The target is a bacterial PIN domain-containing protein.

Target sequence: MSRYKVLVDSSVWIQYFKKGKLPILDRLIEENLICVNELILTELIPILKKQQHYVAIDSLNSLELIPLKIDWELIREYQFMNLKNGINKVGIPDLMILQQAIEEKMTLYTLDKHFELMNEIYNFELVGKS

Starting antibody Fv, with each chain numbered sequentially: VH: QVQLVQSGAEVKKPGSSVKVSCKASGYTFTDYDIHWVRQAPGQGLEWMGEINPLIDDTDYNQRFKGRVTITADESTSTAYMELSSLRSEDTAVYYCARAGNDYSDDLDIWGQGTLVTVSS VL: DIVMTQTPLSLSVTPGQPASISCRSSQSPPNPVVLSFLHWYLQKPGQSPQLLIYEESELASGVPDRFSGSGSGTDFTLKISRVEAEDVGVYYCMQQLGTTSTFGQGTKLEIK

The predicted pose of the binder on its target:
């Protein structure tokens, strides 16, 4: 486990930008433990740009960017294994996040319940699950 | 079809509590926040609070001073609003509504409303 | 505390004429990380409210394009290019800001 690298997905960022109250995220920001990828930035920056939140955009762009390298055959295998285990309706973006969390040995901070289910099958760490 | 169906009208005495249910159907319950809004007779809309049923996160209008409690039961796809220490001015139609977007509280689907009458 | 002020509170319009409703927030623009949105609702007589416009200017599903919304910061406007009989009701703005959503007082639209 990379205990000092936390991938924070869009579900957490969306909740944070909507409500501004995620103490775990605030701590991770203060400790400079957060990383992002291009998928996450692509999901967040358009709405921030529309609302002219340029300080937030600059802050996101200052975070450690972990390159995505998608193995599409592995993505198909993840979805097959998910379906075999009764885990349904997992979107392709989430499978990309899953691949990266596993391969880069990053802890994932997410609010999406699919990752709790997938954590029972795949070896990766979730924030809030010790 | 997406819909929110609320429990029926109630008559309550001052000082008691009321719990209104809001059953969701036609969509994945935990994907959308549920809001509660009330309207006293002849008055405007008043926001009471909300719940994100995925993470059980709630926010309340401070004007209710802890008298409102909003909960959700994922297994039944039902949200609840409980208002305690009822007063006559709590007589109103109580609505639940769904926020239709990840970012915004665009209340796109509304329940039919539940009349709560508080009489002395 | 946010106060949403709608003007006018009542509006009487001849059919086919335009109408304009203003909504003003008492609070300055939000901090740079918290999103802020303004939505418009119509409550027709005897009905639940219905979403007209979300995120300042986006038409809700099934809403005719004679409705439009604009504004940013603290000042927002709903316009109806040509009022029809079916537009009668009470119009509410609602601001979403952080942990709080707040309705305006409402604007009653009547046909003259």
């Amino acid at each position: 486990m990379s205990r000092y690298k936390v991938l924070v997905d869009s579900s957490v960022w969306i909740q944070y930008f909507k409500k501004g109250k995620l103490p775990i995220l605030d701590r991770l920001i203060e400790e400079n433990l957060i990383c992002v990828n291009e998928l996450i930035l692509t999901e967040l920056i358009p709405i921030l740009k529309k609302q002219q939140h340029y300080v937030a955009i600059d802050s996101l762009n200052s975070l450690e960017l972990i390159p995505l390298k998608i193995d599409w055959e592995l993505i198909r295998e993840y979805q097959f294994m998910n379906l075999k285990n009764g885990i349904n309706k997992v979107g392709i973006p989430d499978l990309m996040i899953l691949q990266q969390a596993i391969e880069e040995k990053m802890t994932l901070y997410t609010l999406d319940k699919h990752f709790e289910l997938m954590n029972e099958i795949y070896n990766f760490e979730l924030v809030g699950k010790s | 079809q997406v819909q929110l169906v609320q429990s029926g009208a109630e008559v309550k005495k001052p000082g008691s509590s009321v719990k209104v249910s809001c059953k969701a159907s036609g969509y994945t319950f935990t994907d959308y926040d549920i809001h509660w809004v009330r309207q006293a007779p002849g008055q405007g809309l008043e926001w009471m609070g909300e719940i994100n049923p995925l993470i059980d996160d709630t926010d309340y209008n401070q004007r209710f001073k802890g008298r409102v409690t909003i909960t959700a039961d994922e297994s039944t796809s039902t949200a609840y609003m409980e208002l305690s220490s009822l007063r006559s001015e709590d007589t109103a139609v109580y609505y639940c509504a769904r926020a239709g977007n990840d970012y915004s509280d665009d209340l796109d689907i509304w329940g039919q409303g539940t009349l709560v009458t508080v009489s002395s | 505390d946010i106060v949403m002020t709608q003007t006018p509170l009542s509006l009487s319009v001849t059919p086919g004429q335009p109408a304009s409703i203003s909504c003003r927030s008492s609070q300055s623009p939000p901090n740079p990380v918290v999103l802020s949105f303004l939505h418009w609702y119509l409550q027709k007589p005897g009905q639940s409210p219905q979403l007209l416009i979300y995120e300042e200017s986006e038409l809700a599903s099934g809403v005719p394009d004679r409705f439009s919304g604009s504004g940013s910061g603290t000042d927002f406007t709903l316009k109806i290019s040509r009022v029809e009989a079916e537009d009668v009701g009470v119009y509410y703005c609602m601001q979403q800001l952080g942990t709080t959503s707040t309705f305006g007082q409402g604007t009653k639209l009547e046909i003259k």

All structures and binding effects described here are computed predictions, not experimental measurements.

Step 1 makes two mutations in CDR-L1, VL P29->N and VL L35->Y. The proline has no stable target contact, while the leucine rests against target F17 and Q51 and shares a backbone hydrogen bond with F17. The pair is predicted to bind more tightly and becomes the baseline. VL Y35 keeps those contacts, reaches target L48 and H53, and hydrogen-bonds to Q51, while VL N29 finds no partner. The larger ring probably fills this patch better, though the two mutations are not tested separately.

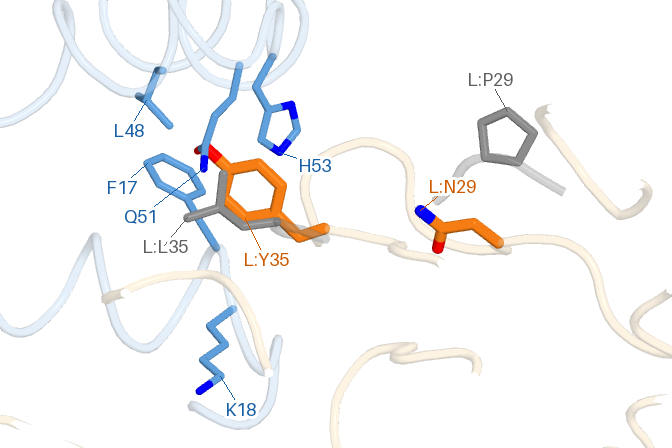
VL L35->Y and VL P29->N with target F17, K18, L48, Q51 and H53; old side chains are gray, new ones orange and target residues blue. These views use one predicted model apiece and draw its polar contacts as dashes; the description keeps to bonds found in a majority of the models.

Step 2 tries VH D102->K in CDR-H3, where the aspartate only grazes target I14 and K18. Predicted affinity is about the same, and the baseline stands. The lysine lies against target I14, but VH Y103 loses its contact with target F17, so small gains and losses may cancel.

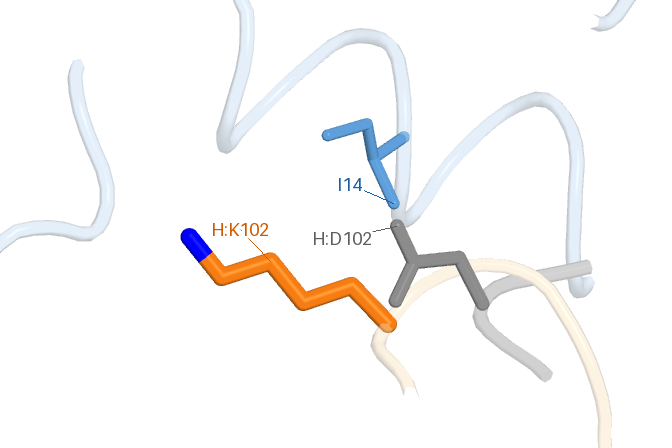
VH D102->K beside target I14.

Step 3 combines VH E50->W in CDR-H2 with VL Q96->E in CDR-L3. VH E50 forms a salt bridge with target K19, and VL Q96 just brushes target K18. The calculation strongly disfavors the pair, which is dropped. No reliable bound structure emerges, so the new contacts are unknown. Replacing a lysine's acidic partner with a bulky neutral ring is a plausible cause, but the VL mutation may contribute.

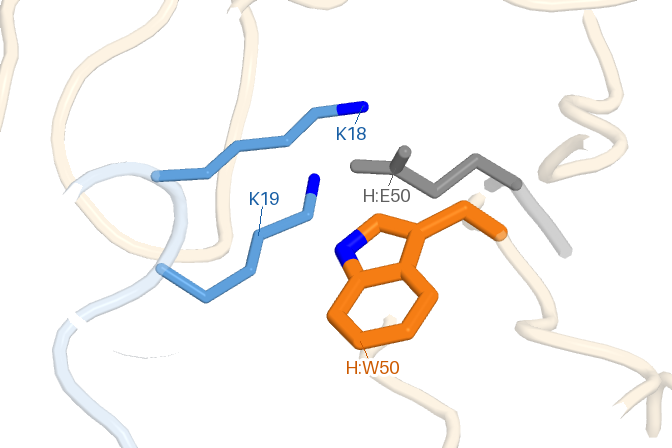
VH E50->W with target K18 and K19.

Step 4 introduces VH L54->V, VH D57->E, VH Y103->M and VL P32->E. In CDR-H2, VH L54 makes a backbone hydrogen bond to target K113, and VH D57 pairs with target Q15 and K21. VH Y103 in CDR-H3 covers target I14, F17 and I47, and VL P32 in CDR-L1 touches target V55. The variant ranks far lower and is discarded. Its placement on the target is too uncertain to interpret. Losing the tyrosine ring from a hydrophobic helical surface could be costly, but no single mutation can be blamed.

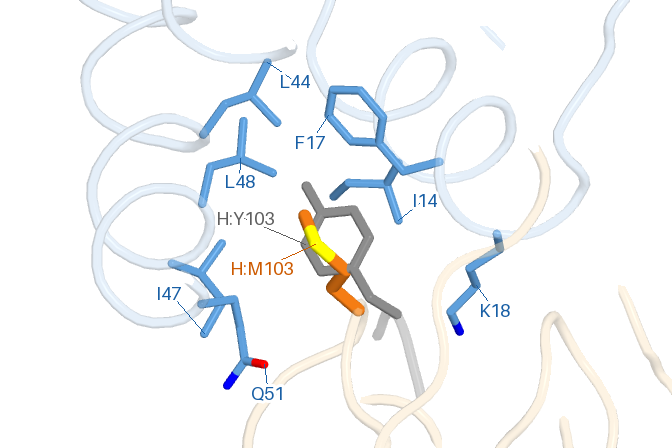
VH Y103->M with target residues including I14, F17 and I47.

Step 5 makes VH Y32->D, VL V33->F, VL Y35->F and VL L97->Q. VH Y32 in CDR-H1 and VL L97 in CDR-L3 have no lasting contacts. VL V33 touches target Y16 and bonds to H53 through its backbone, and VL Y35 sits among target F17, L48, Q51 and H53. Predicted affinity rises, and all four mutations enter the baseline. VL F33 now lies against target V55, A56 and S59. VL F35 gives up the hydrogen bond to target Q51 but keeps the packing and adds I47. Broader hydrophobic contact by CDR-L1 is a likely explanation, and the tyrosine hydroxyl seems dispensable, although the gain belongs to the set.

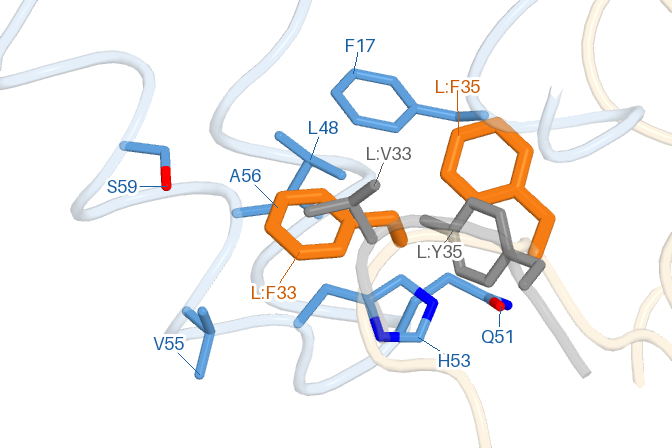
VL Y35->F and VL V33->F with target F17, L48, Q51, H53, V55, A56 and S59.

Step 6 applies VH D102->K to the new baseline, where the aspartate still skims target I14 and K18. The ranking hardly moves, and the mutation is not kept. The lysine meets target I14 and forms a salt bridge with E43, whose benefit may be offset by the cost of stripping water from both charges.

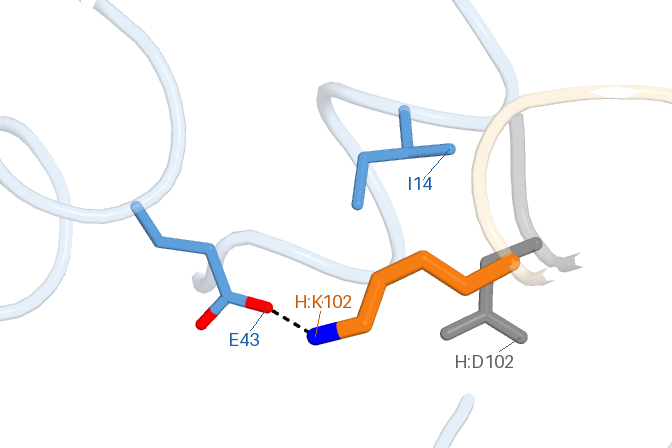
VH D102->K with target I14 and E43.

Step 7 shortens an acid in CDR-L2 with VL E58->D. The glutamate has only marginal contact with target K50. The calculation shows no real preference, so the baseline is retained. The aspartate forms a salt bridge with target K50, and VH D57 regains one with target K21. These pairs may be too exposed to water to add much.

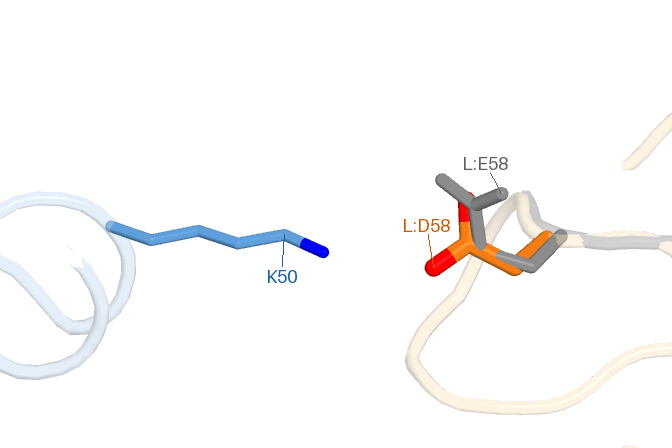
VL E58->D beside target K50.

Step 8 pairs VL F35->L with VL Q96->E. The phenylalanine contacts target F17, I47, L48, Q51 and H53, while the glutamine scarcely reaches target K18. This variant is predicted to bind more weakly and is set aside. VL L35 keeps its backbone hydrogen bond but touches only target F17 and Q51, and VL E96 has no stable partner. The smaller footprint fits a preference for a ring at VL 35, as in step 1, though a penalty from the glutamate cannot be excluded.

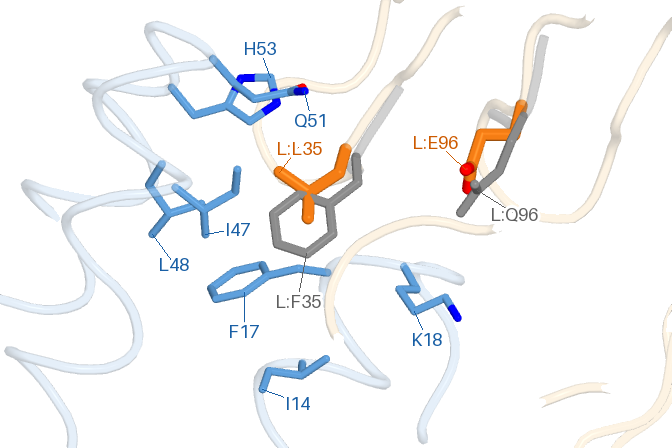
VL F35->L and VL Q96->E with target residues including F17, K18, I47, L48, Q51 and H53.

Step 9 tests VL P32->D alone. The proline touches target V55, and its backbone bonds to target H53. Predicted affinity is essentially unchanged, and the proline stays. The aspartate adds hydrogen bonds to target H53 and the backbone of V55 and A56, while VL F37 loses contact with target I47. The new bonds may only repay that loss and the partial burial of a charge.

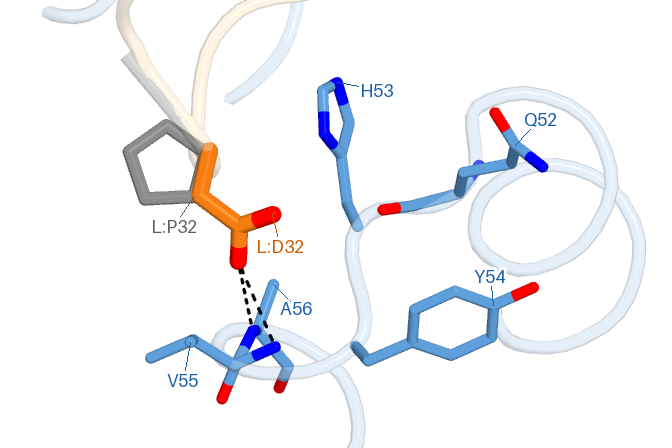
VL P32->D with target residues Q52 through A56.

Step 10 reverses a charge in CDR-H1 with VH D33->K. The aspartate forms a salt bridge with target K18. Predicted affinity falls, and the mutation is rejected. The new lysine sits close to target K18, and VH E50 switches its salt bridge from target K19 to K18. Repulsion between the two positive charges is the likely cost.

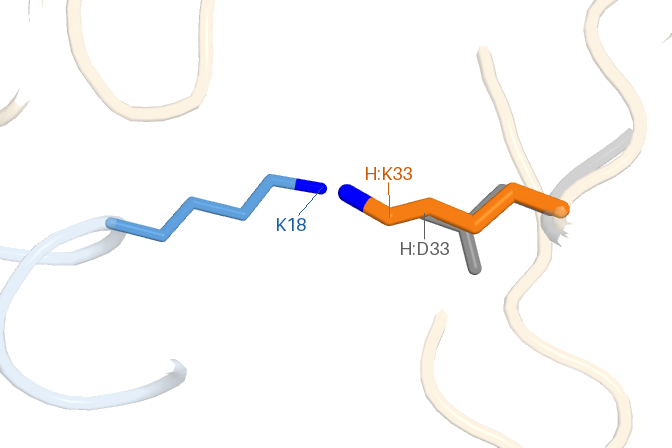
VH D33->K near target K18, with the old binder overlaid on the new pose.

Step 11 replaces the same partner of target K18 with a neutral residue, VH D33->T. The variant ranks level with the baseline, which keeps its aspartate. The threonine makes little contact with target K18. This salt bridge therefore appears expendable, suggesting that the penalty in step 10 comes mainly from adding the lysine.

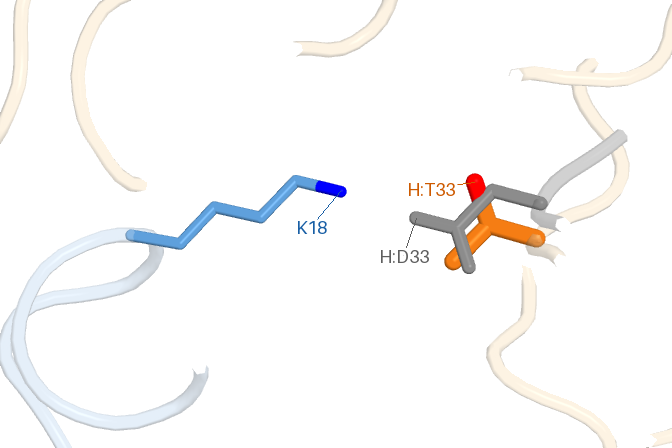
VH D33->T near target K18.

Step 12 makes VL N31->S in CDR-L1, where the asparagine lightly brushes target H53. The calculation favors the serine, and it joins the baseline. Its own contact is equally faint and does not explain the gain. Nearby, however, VL F33 moves from target V55 and A56 onto Y16, F17 and G20, and elsewhere VH D57 pairs with target K21. The smaller side chain may help indirectly by letting the loop settle differently.

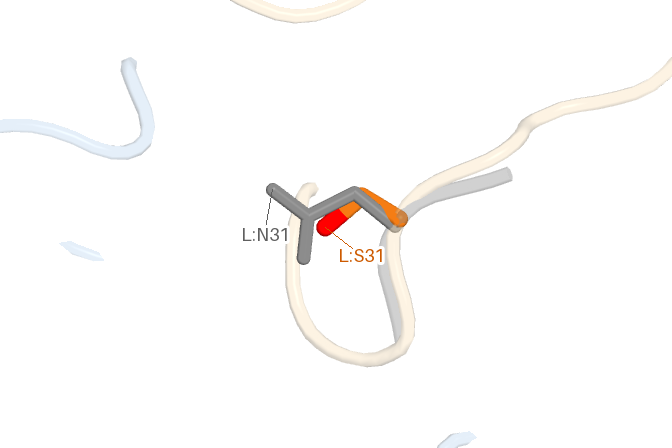
VL N31->S, with no target residue near enough to draw.

Step 13 combines VH T30->D in CDR-H1 with VL N29->S in CDR-L1. The old residues graze target K113 and H53, respectively. The pair ranks lower and is not carried forward. VH D30 gains a salt bridge with target K113, while VL S29 has no steady contact. VL F33 slips from target Y16 and G20 back to V55 and A56, and VH D57 loses target K21. Undoing the arrangement from step 12 may outweigh the new bridge, and either mutation could be responsible.

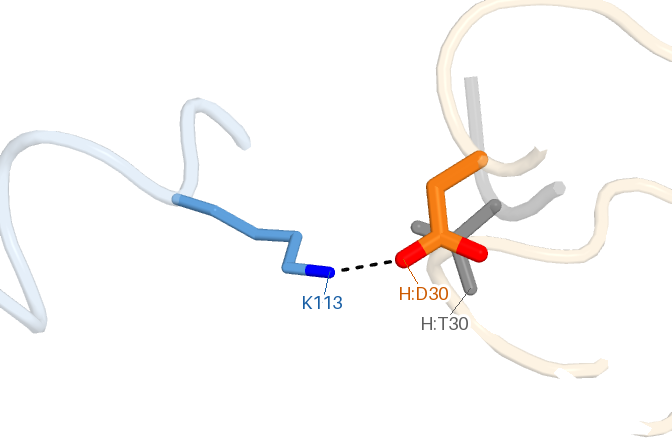
VH T30->D beside target K113.

Step 14 makes VH L54->V and VH D59->K in CDR-H2. The leucine rests on target L111 and K113, and the aspartate bridges target K19 and K21. The variant is predicted to bind far more weakly, so the baseline holds. The valine retains only target K113, the lysine loses both bridges, and VH D57 also parts from target K21. A positive charge facing two lysines is probably the main problem, but VH L54->V is also present in step 4 and may share the blame.

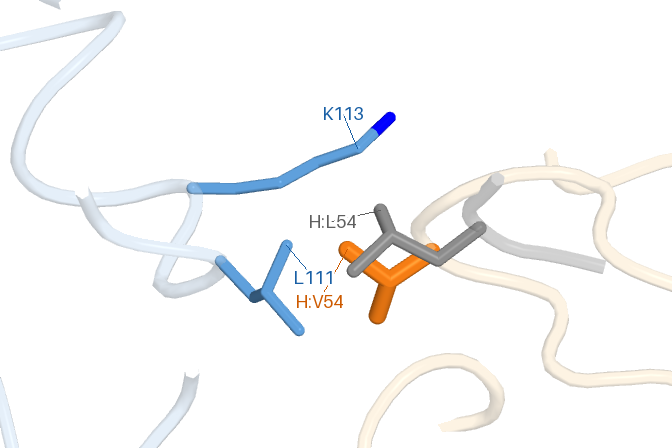
VH L54->V with target L111 and K113.

Step 15 returns to VH D102->K, with the aspartate again at the fringe of target I14 and K18. Predicted affinity stays level, and the aspartate is retained. The lysine touches target I14 and bridges to E43, as in step 6. The same outcome on three baselines suggests that this position tolerates either charge.

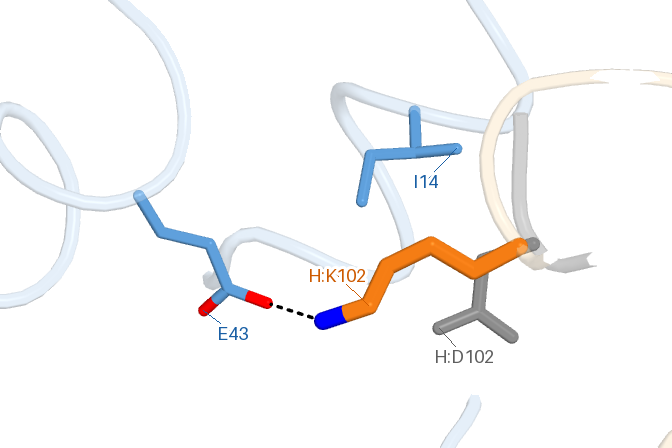
VH D102->K alongside target I14 and E43.

The best design is the baseline from step 12, which ranks far higher than the start and has a confidently predicted interface. Relative to the start, it carries VH Y32->D and, in VL, P29->N, N31->S, V33->F, L35->F and L97->Q.

Final design: VH: QVQLVQSGAEVKKPGSSVKVSCKASGYTFTDDDIHWVRQAPGQGLEWMGEINPLIDDTDYNQRFKGRVTITADESTSTAYMELSSLRSEDTAVYYCARAGNDYSDDLDIWGQGTLVTVSS VL: DIVMTQTPLSLSVTPGQPASISCRSSQSNPSPFVFSFLHWYLQKPGQSPQLLIYEESELASGVPDRFSGSGSGTDFTLKISRVEAEDVGVYYCMQQQGTTSTFGQGTKLEIK

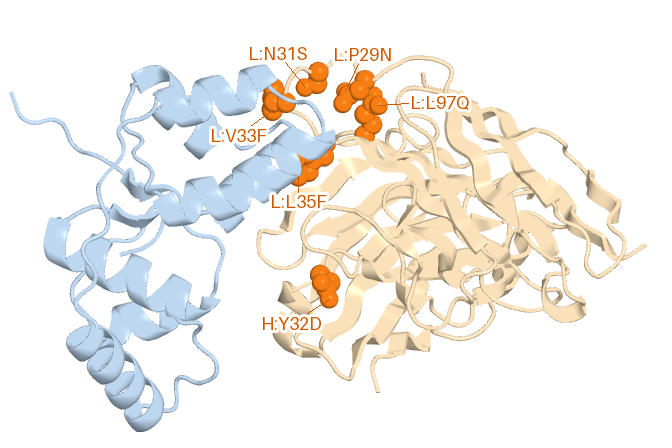
The final complex, with the target pale blue, the binder pale orange and side chains that differ from the start as orange spheres.

Against this target, the predictions favor aromatic side chains on the hydrophobic helical surface and acids opposite the lysines. A ring at VL 35 covers target F17, I47 and Q51 while its backbone bonds to F17. VL F33 lies on target Y16, F17 and G20, apparently helped by a small serine at VL 31. VH Y103, on target I14 and I47, and VH L54, on target L111 and K113, look worth keeping, although neither is mutated alone.

Target K19 and K21 are met by VH E50, D57 and D59, and every combination that alters one of these acids is strongly disfavored. Target K18 is met by VH D105 and VH D33, the latter also accepting threonine. The predictions argue against positive charges facing these lysines and, less certainly, against bulk at VH 50 or a return to leucine at VL 35. Extra salt bridges or hydrogen bonds from VH 102, VL 58 and VL 32 bring no clear predicted gain.